A phenylalanine on a loop between helices marked the site where a nanobody met its target, a bacteriocin immunity protein from Lactobacillus. All structures and binding effects described here were computed, and none was measured.

Target sequence: MKRCDVERDENRMVSSKEKLQQVLMDLQKECADDRDTTALIDNALDDLKHNVDLDKVIFRLNQNISNYSLAHNFKLSPALTKLQIMLRENPNKWTDAGLTGSI

Starting nanobody: QVQLQESGGGLVQAGGSLRLSCAASGFIDSFDDIGWYRQAPGKEREFVAAIVSGDRLVYADSVKGRFTISRDNAKNTVYLQMNSLKPEDTAVYYCAAMRLAGGGSYSYWGQGTQVTVSS

Backbone model:
Amino acid sequence: MKRCDVERDENRMVSSKEKLQQVLMDLQKECADDRDTTALIDNALDDLKHNVDLDKVIFRLNQNISNYSLAHNFKLSPALTKLQIMLRENPNKWTDAGLTGSI
Amino acid sequence: QVQLQESGGGLVQAGGSLRLSCAASGFIDSFDDIGWYRQAPGKEREFVAAIVSGDRLVYADSVKGRFTISRDNAKNTVYLQMNSLKPEDTAVYYCAAMRLAGGGSYSYWGQGTQVTVSS
Repeated sequence: MKRCDVERDENRMVSSKEKLQQVLMDLQKECADDRDTTALIDNALDDLKHNVDLDKVIFRLNQNISNYSLAHNFKLSPALTKLQIMLRENPNKWTDAGLTGSI
Repeated sequence: QVQLQESGGGLVQAGGSLRLSCAASGFIDSFDDIGWYRQAPGKEREFVAAIVSGDRLVYADSVKGRFTISRDNAKNTVYLQMNSLKPEDTAVYYCAAMRLAGGGSYSYWGQGTQVTVSS
């Protein structure tokens, strides 16, 4: 079985965790030459693999993106810029719809 | 164009206090991050303190417990209260901000204000 097939059958709803995981995996390919960005993304993927609560993963991502920006003179890498924009624009999207605390 | 203007720098004795101000020409709460960096002669610019998204306050380890960042949205100003100053705090202090817009990340910098701490 080859790993070239990235598209799954889209006949099921994709959870917020699966959406975030796919976004992180896609961004991982864009940042191969930026070790700080790669480490940030890898840590978040590792959290998801170990079933860390999605709210905690997103909280840690926001903290780590801010820390990256602060350490790089208020600059983000292109991958982290995309990620932060996605997290900012749809904050309730990542809390698994209607559960609570997203207000 | 966004402009940031620092004030409040000066000469102070070790153990003293100063309060820096950063006035913005746009609304201060429109930035995703805003804060302070400093650069001593012959050294790289280093982070000092910031207010980041979600109104979270972040400090460099070297200033924790001595410096306090705050903002006043009505006055469109960010402050850095610096207490228990040490000679190693001597630097040009820069106000800086970051905004996400149009799919990009944009940073803005003031011209800097000198802080000199004498022993």

That residue, the target's Phe74, lay against the nanobody's Asp33, Tyr37, Ala96, Met98 and Ser107. Nearby, the target's Leu70 met framework and CDR2 side chains, and its Arg88 formed a salt bridge with Asp32 of CDR1. Each mutant was made from the best nanobody so far, called the working design.

The first mutant changed leucine 100 to glutamate and glycine 103 to methionine in CDR3. The leucine had rested on the target's Gln84 and Ile85, while the glycine grazed Thr81 and Ile85. Predicted affinity was far lower, and no reliable pose emerged. A charge beside nonpolar Ile85 may have been costly.

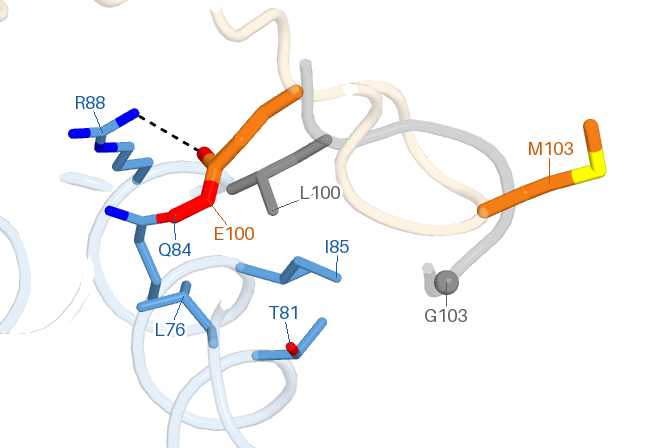
Leucine 100 to glutamate and glycine 103 to methionine near Gln84 and Ile85, with old side chains gray, new ones orange and target residues blue. Each close-up shows one of several predicted models, with close polar atoms joined by dashes; only those that persist from model to model count as bonds in the text.

Alanine 96 to methionine and methionine 98 to tryptophan replaced two CDR3 contacts with the target's Phe74, while serine 105 to threonine altered a glancing one. This mutant ranked far worse and could not be placed with confidence, possibly because added bulk crowded the ring.

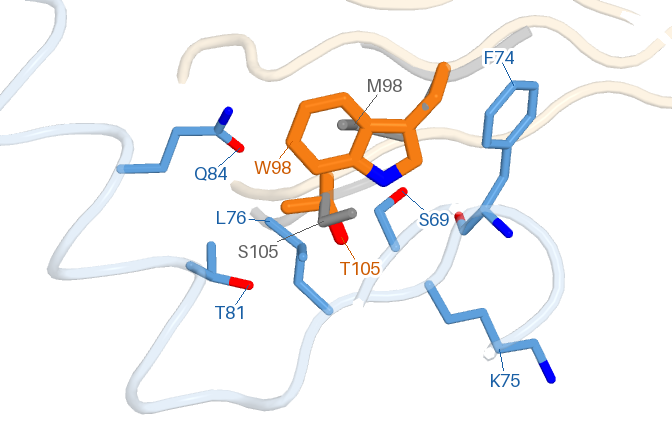
Methionine 98 to tryptophan and serine 105 to threonine, overlaid on the earlier pose near target Phe74.

Serine 53 to glutamine, at a CDR2 position without a steady partner, accompanied methionine 98 to leucine, against the target's Phe74. Predicted affinity was higher, and this became the working design. Gln53 hydrogen-bonded to the target's Asn62, Leu98 reached both Phe74 and Leu76, and the nanobody's Ser105 gained a hydrogen bond to Thr81. Either mutation could have supplied the benefit.

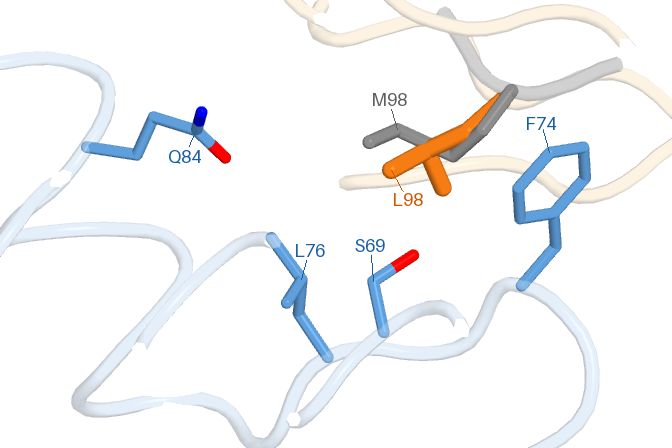
Methionine 98 to leucine beside target Phe74 and Leu76.

Leucine 98 to arginine and leucine 100 to tyrosine exchanged side chains lying on the target's Phe74 and Leu76, and Gln84 and Ile85, respectively. The pair ranked worse. Arg98 kept its neighbors and hydrogen-bonded to Gln84, while Tyr100 met Ile85 and Arg88. The nanobody's Ser105 and Ser107 lost hydrogen bonds, perhaps outweighing those gains.

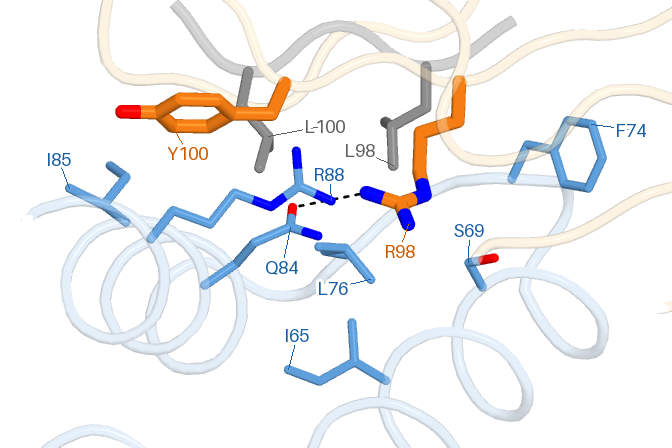
Leucine 98 to arginine and leucine 100 to tyrosine among target Phe74, Gln84 and Arg88.

Arginine 56 to histidine replaced a CDR2 residue that touched the target's Gln63 and hydrogen-bonded to Ser66; glycine 104 to glutamate altered one that brushed Thr81 and Ile85. Predicted affinity was essentially unchanged, and neither was kept. His56 had no steady contact and Glu104 stayed peripheral, suggesting that the arginine's contacts contributed little.

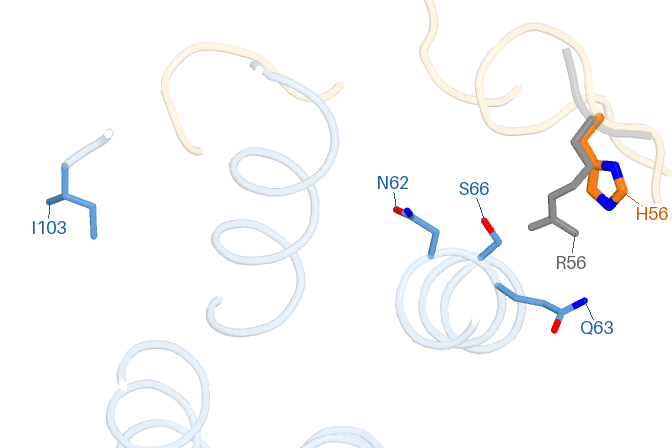
Arginine 56 to histidine near target Gln63 and Ser66.

Next came glutamine 53 to lysine, at the contact with the target's Asn62, and glycine 104 to arginine, at the fringe of Thr81 and Ile85. The mutations were predicted to stabilize the complex and were carried forward. Lys53 lay against the target's Arg88, whose salt bridge passed from the nanobody's Asp32 to Asp33, and framework Arg45 hydrogen-bonded to the target's Asn73. Arg104 only skimmed Ile85, and contacts with Asn62, Leu76 and Thr81 were lost, so the gain may have come from the rearrangement.

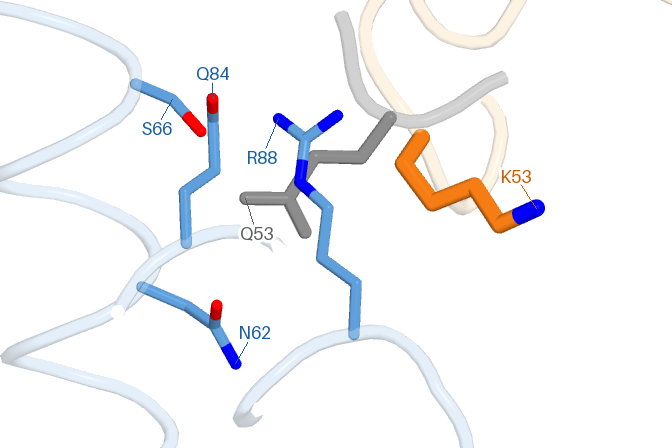
Glutamine 53 to lysine near target Asn62 and Arg88.

Lysine 53 to glycine and leucine 98 to methionine altered contacts with the target's Arg88 and Phe74, respectively. Predicted affinity was lower. Met98 touched Phe74 and Leu76, but Gly53 had no steady partner and framework Arg45 lost its bond to Asn73, losses that may explain the decline.

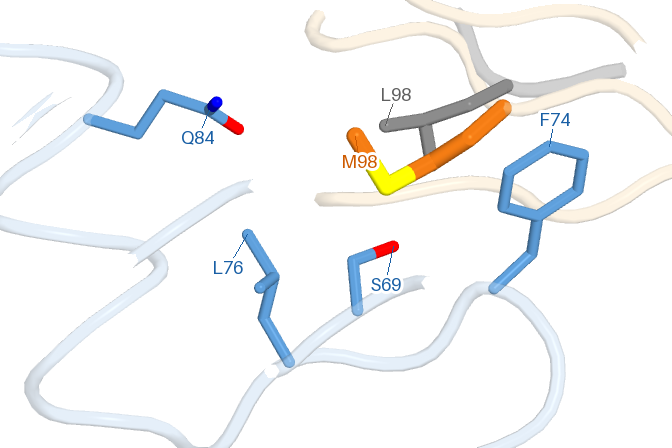
Leucine 98 to methionine beside target Phe74 and Leu76.

Lysine 53 to arginine, again beside the target's Arg88, was paired with arginine 104 to histidine, at the edge of Ile85. This mutant ranked worse. His104 remained marginal, while Arg53 brought its positive charge close to Arg88, probably causing repulsion that lysine had better avoided.

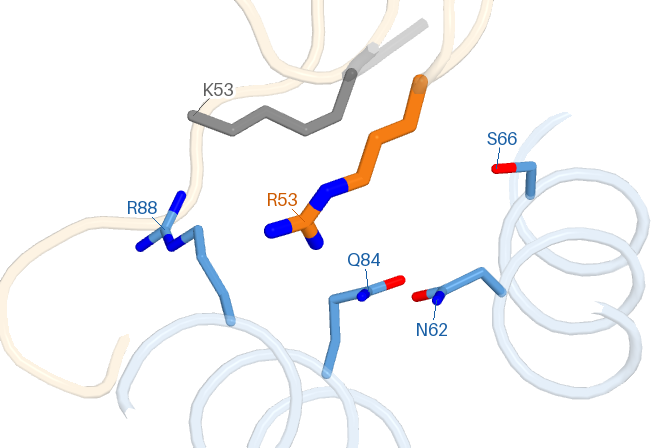
Lysine 53 to arginine beside target Arg88.

Alanine 97 to proline and glycine 103 to alanine changed CDR3 residues in faint contact with the target's Phe74 and Ile85, respectively. They were predicted to destabilize the complex greatly. The nanobody adopted a different pose, with Pro97 out of steady contact and the Ala103 backbone hydrogen-bonded to the target's Asn43. Both mutations restrict the backbone and may have reshaped the loop.

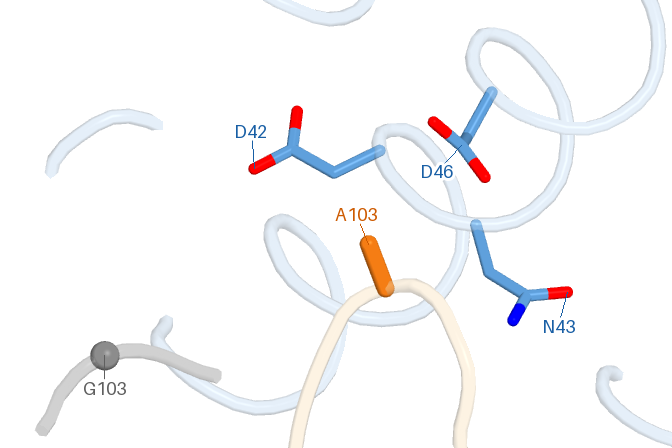
Glycine 103 to alanine near target Asn43, with the old nanobody overlaid on the new pose.

Aspartate 33 to tryptophan replaced the partner of the target's Arg88 and Phe74, and valine 58 to tryptophan replaced a contact with Leu70. The mutant ranked far worse, with no dependable pose. Loss of the salt bridge and crowding by large rings were both plausible causes.

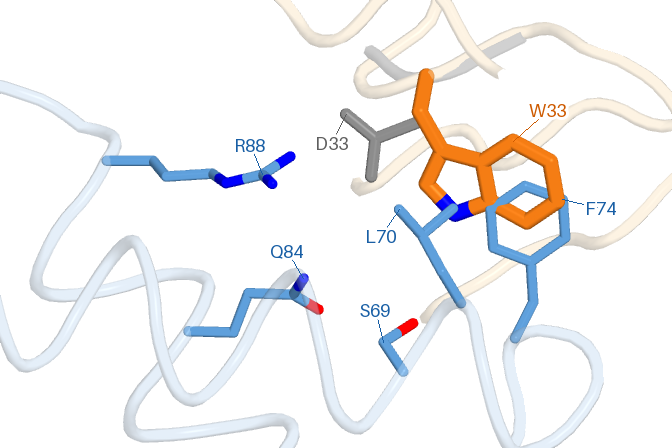
Aspartate 33 to tryptophan, overlaid on the earlier pose near target Phe74 and Arg88.

Phenylalanine 31 to leucine and aspartate 55 to glycine, at positions lacking steady contacts, joined serine 105 to arginine, where the serine grazed the target's Phe74 and Thr81. Predicted affinity was higher, and all three entered the working design. Arg105 hydrogen-bonded to the target's Ser69, Gln84 and Phe74 backbone and lay along Leu76 and Thr81, while the nanobody's Leu100 gained contact with Arg88. Leu31 and Gly55 remained unengaged. Arginine's reach and multiple hydrogen-bond donors made it the likeliest contributor, although it was never tested alone.

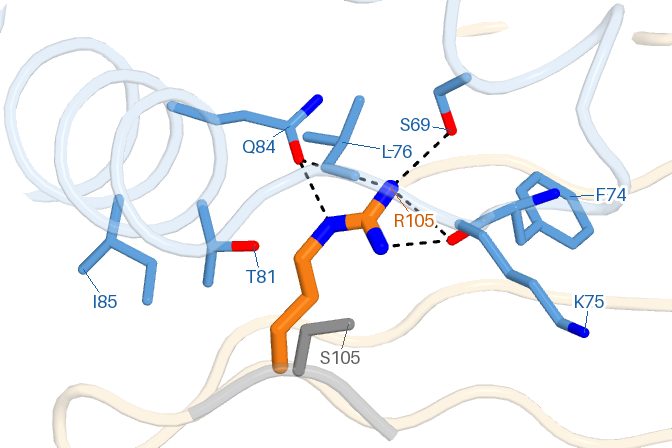
Serine 105 to arginine among target Ser69, Phe74 and Gln84.

Arginine 105 to asparagine altered that network, together with leucine 98 to valine and serine 107 to aspartate, at firm and faint contacts with the target's Phe74. The combination ranked far worse and gave no trustworthy pose. The shorter side chains at 98 and 105 may have fallen short of their partners.

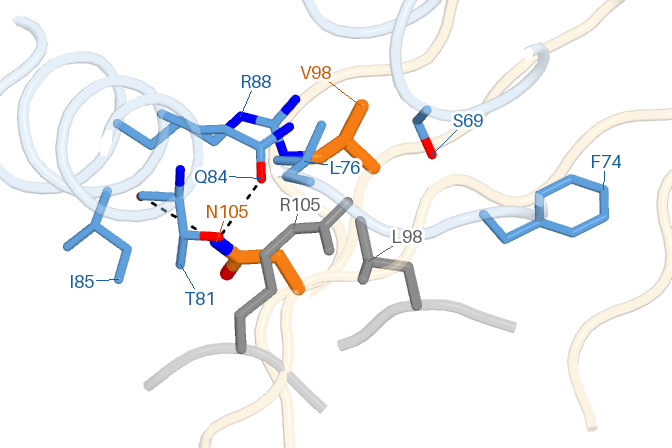
Arginine 105 to asparagine and leucine 98 to valine near target Ser69, Phe74 and Gln84.

Aspartate 33 to arginine, leucine 98 to proline and arginine 105 to serine each replaced a neighbor of the target's Phe74. Predicted affinity was far lower, and the binding geometry was unresolved. Charge reversal opposite Arg88, a constrained backbone and lost hydrogen bonds could each have contributed.

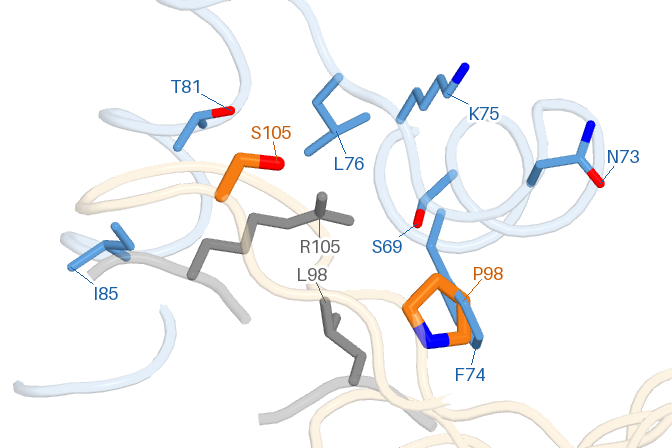
Arginine 105 to serine and leucine 98 to proline, overlaid on the earlier pose near target Phe74.

Another mutant combined aspartate 33 to tryptophan with leucine 98 to tyrosine. Both old residues touched the target's Phe74, and the aspartate also paired with Arg88. The mutations were predicted to destabilize the complex severely, leaving no credible pose. There was probably too little room for more rings around Phe74.

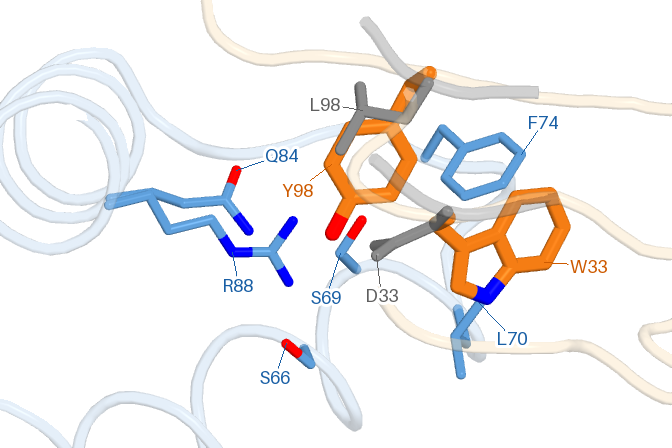
Leucine 98 to tyrosine and aspartate 33 to tryptophan, overlaid on the earlier pose near target Phe74 and Arg88.

Valine 58 to aspartate, leucine 100 to tyrosine and glycine 103 to asparagine followed. On the target, the valine had covered Leu70, the leucine had met Gln84, Ile85 and Arg88, and the glycine backbone had hydrogen-bonded to Glu89. This mutant ranked far worse, and its placement was uncertain. Tyr100 had earlier allowed a pose, so suspicion fell more on charge against Leu70 or the loss of glycine's flexibility.

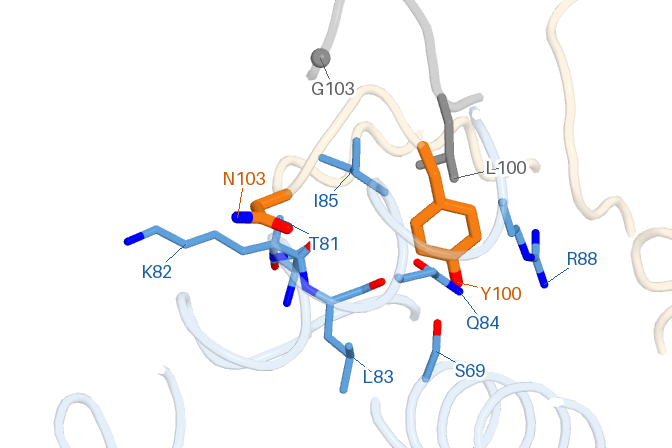
Leucine 100 to tyrosine and glycine 103 to asparagine, overlaid on the earlier pose near target Ile85 and Arg88.

Aspartate 33 to lysine and leucine 98 to methionine, both at the target's Phe74, came with valine 52 to tyrosine, on Leu70. Predicted affinity was much lower, without a convincing pose. Since Met98 had been accommodated before, a positive charge facing Arg88 or bulk at Leu70 seemed the likelier cause.

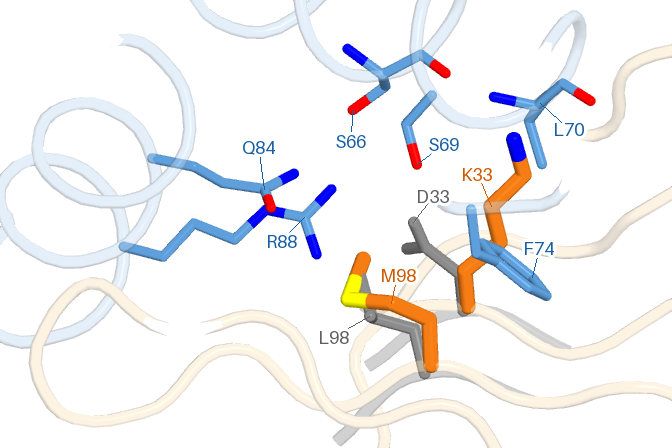
Aspartate 33 to lysine and leucine 98 to methionine, overlaid on the earlier pose near target Phe74 and Arg88.

Aspartate 33 to serine, leucine 100 to tyrosine and arginine 105 to tyrosine changed partners of the target's Arg88, Ile85 and Ser69, respectively. The result ranked far worse and could not be positioned reliably, perhaps because the salt bridge and arginine's hydrogen bonds were removed together.

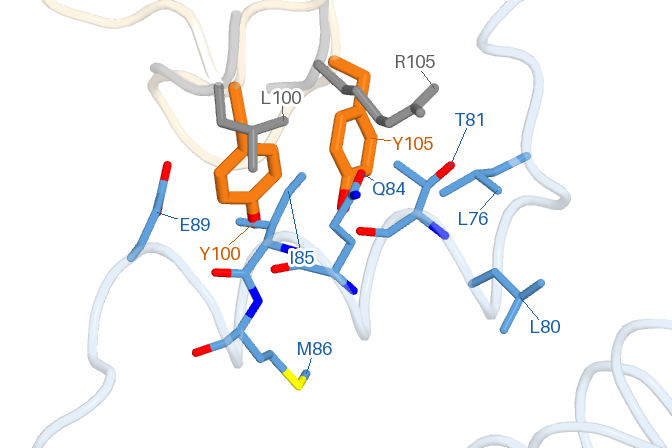
Arginine 105 to tyrosine and leucine 100 to tyrosine, overlaid on the earlier pose near target Gln84 and Ile85.

Aspartate 33 to leucine, arginine 56 to valine and serine 107 to aspartate were also combined. The aspartate had engaged the target's Arg88 and Phe74, the arginine Gln63 and Asn67, and the serine had brushed Phe74. Predicted affinity was far lower, with no settled pose. Leucine resembles aspartate in size, so the missing charge was a plausible cause, though not an isolated one.

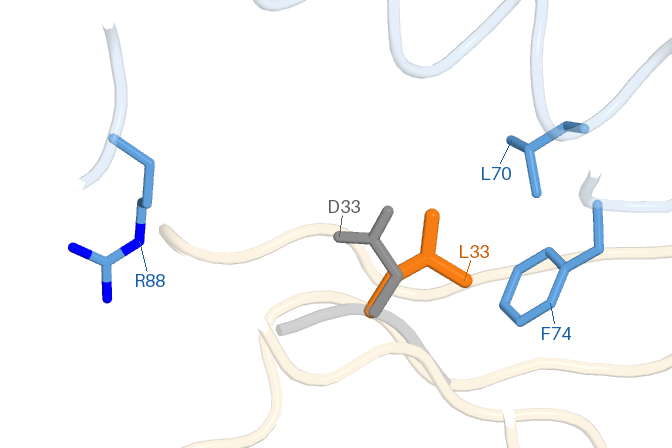
Aspartate 33 to leucine near target Leu70, Phe74 and Arg88.

The best design overall was the mutant that introduced Arg105, and it ranked far better than the starting nanobody, with a confidently predicted interface. Its new residues were Leu31, Lys53, Gly55, Leu98, Arg104 and Arg105.

Final nanobody: QVQLQESGGGLVQAGGSLRLSCAASGFIDSLDDIGWYRQAPGKEREFVAAIVKGGRLVYADSVKGRFTISRDNAKNTVYLQMNSLKPEDTAVYYCAALRLAGGRRYSYWGQGTQVTVSS

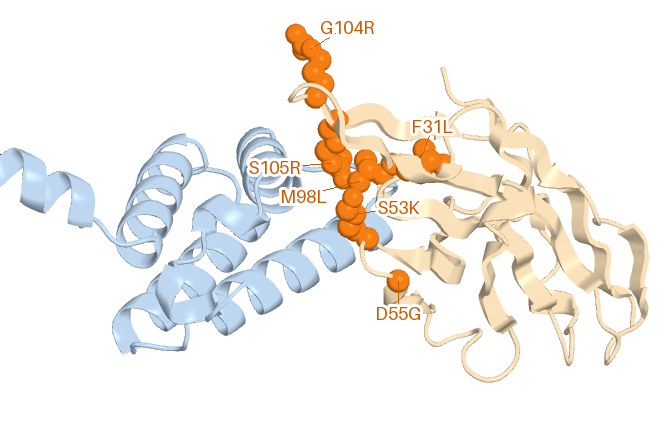
The final complex, with the target pale blue, the nanobody pale orange and side chains that differ from the start as orange spheres.

The predictions favored a binder that enclosed the target's Phe74 and Leu70 without crowding them. Ala96 and Leu98 served the former, and Phe47, Ala50, Val52 and Val58 the latter, with Tyr37 spanning both. Around this nonpolar core, they favored aspartate at 33 and lysine at 53 beside the target's Arg88, leucine at 100 against Ile85, flexible glycine at 103, and arginine at 105 to reach Ser69, Gln84 and the Phe74 backbone.

They disfavored mutants that replaced Asp33 or Arg105, added large rings to the core, put acidic groups against the target's Leu70 or Ile85, or introduced proline into CDR3. Because mutations always came in groups, each of these single-position preferences remained an inference.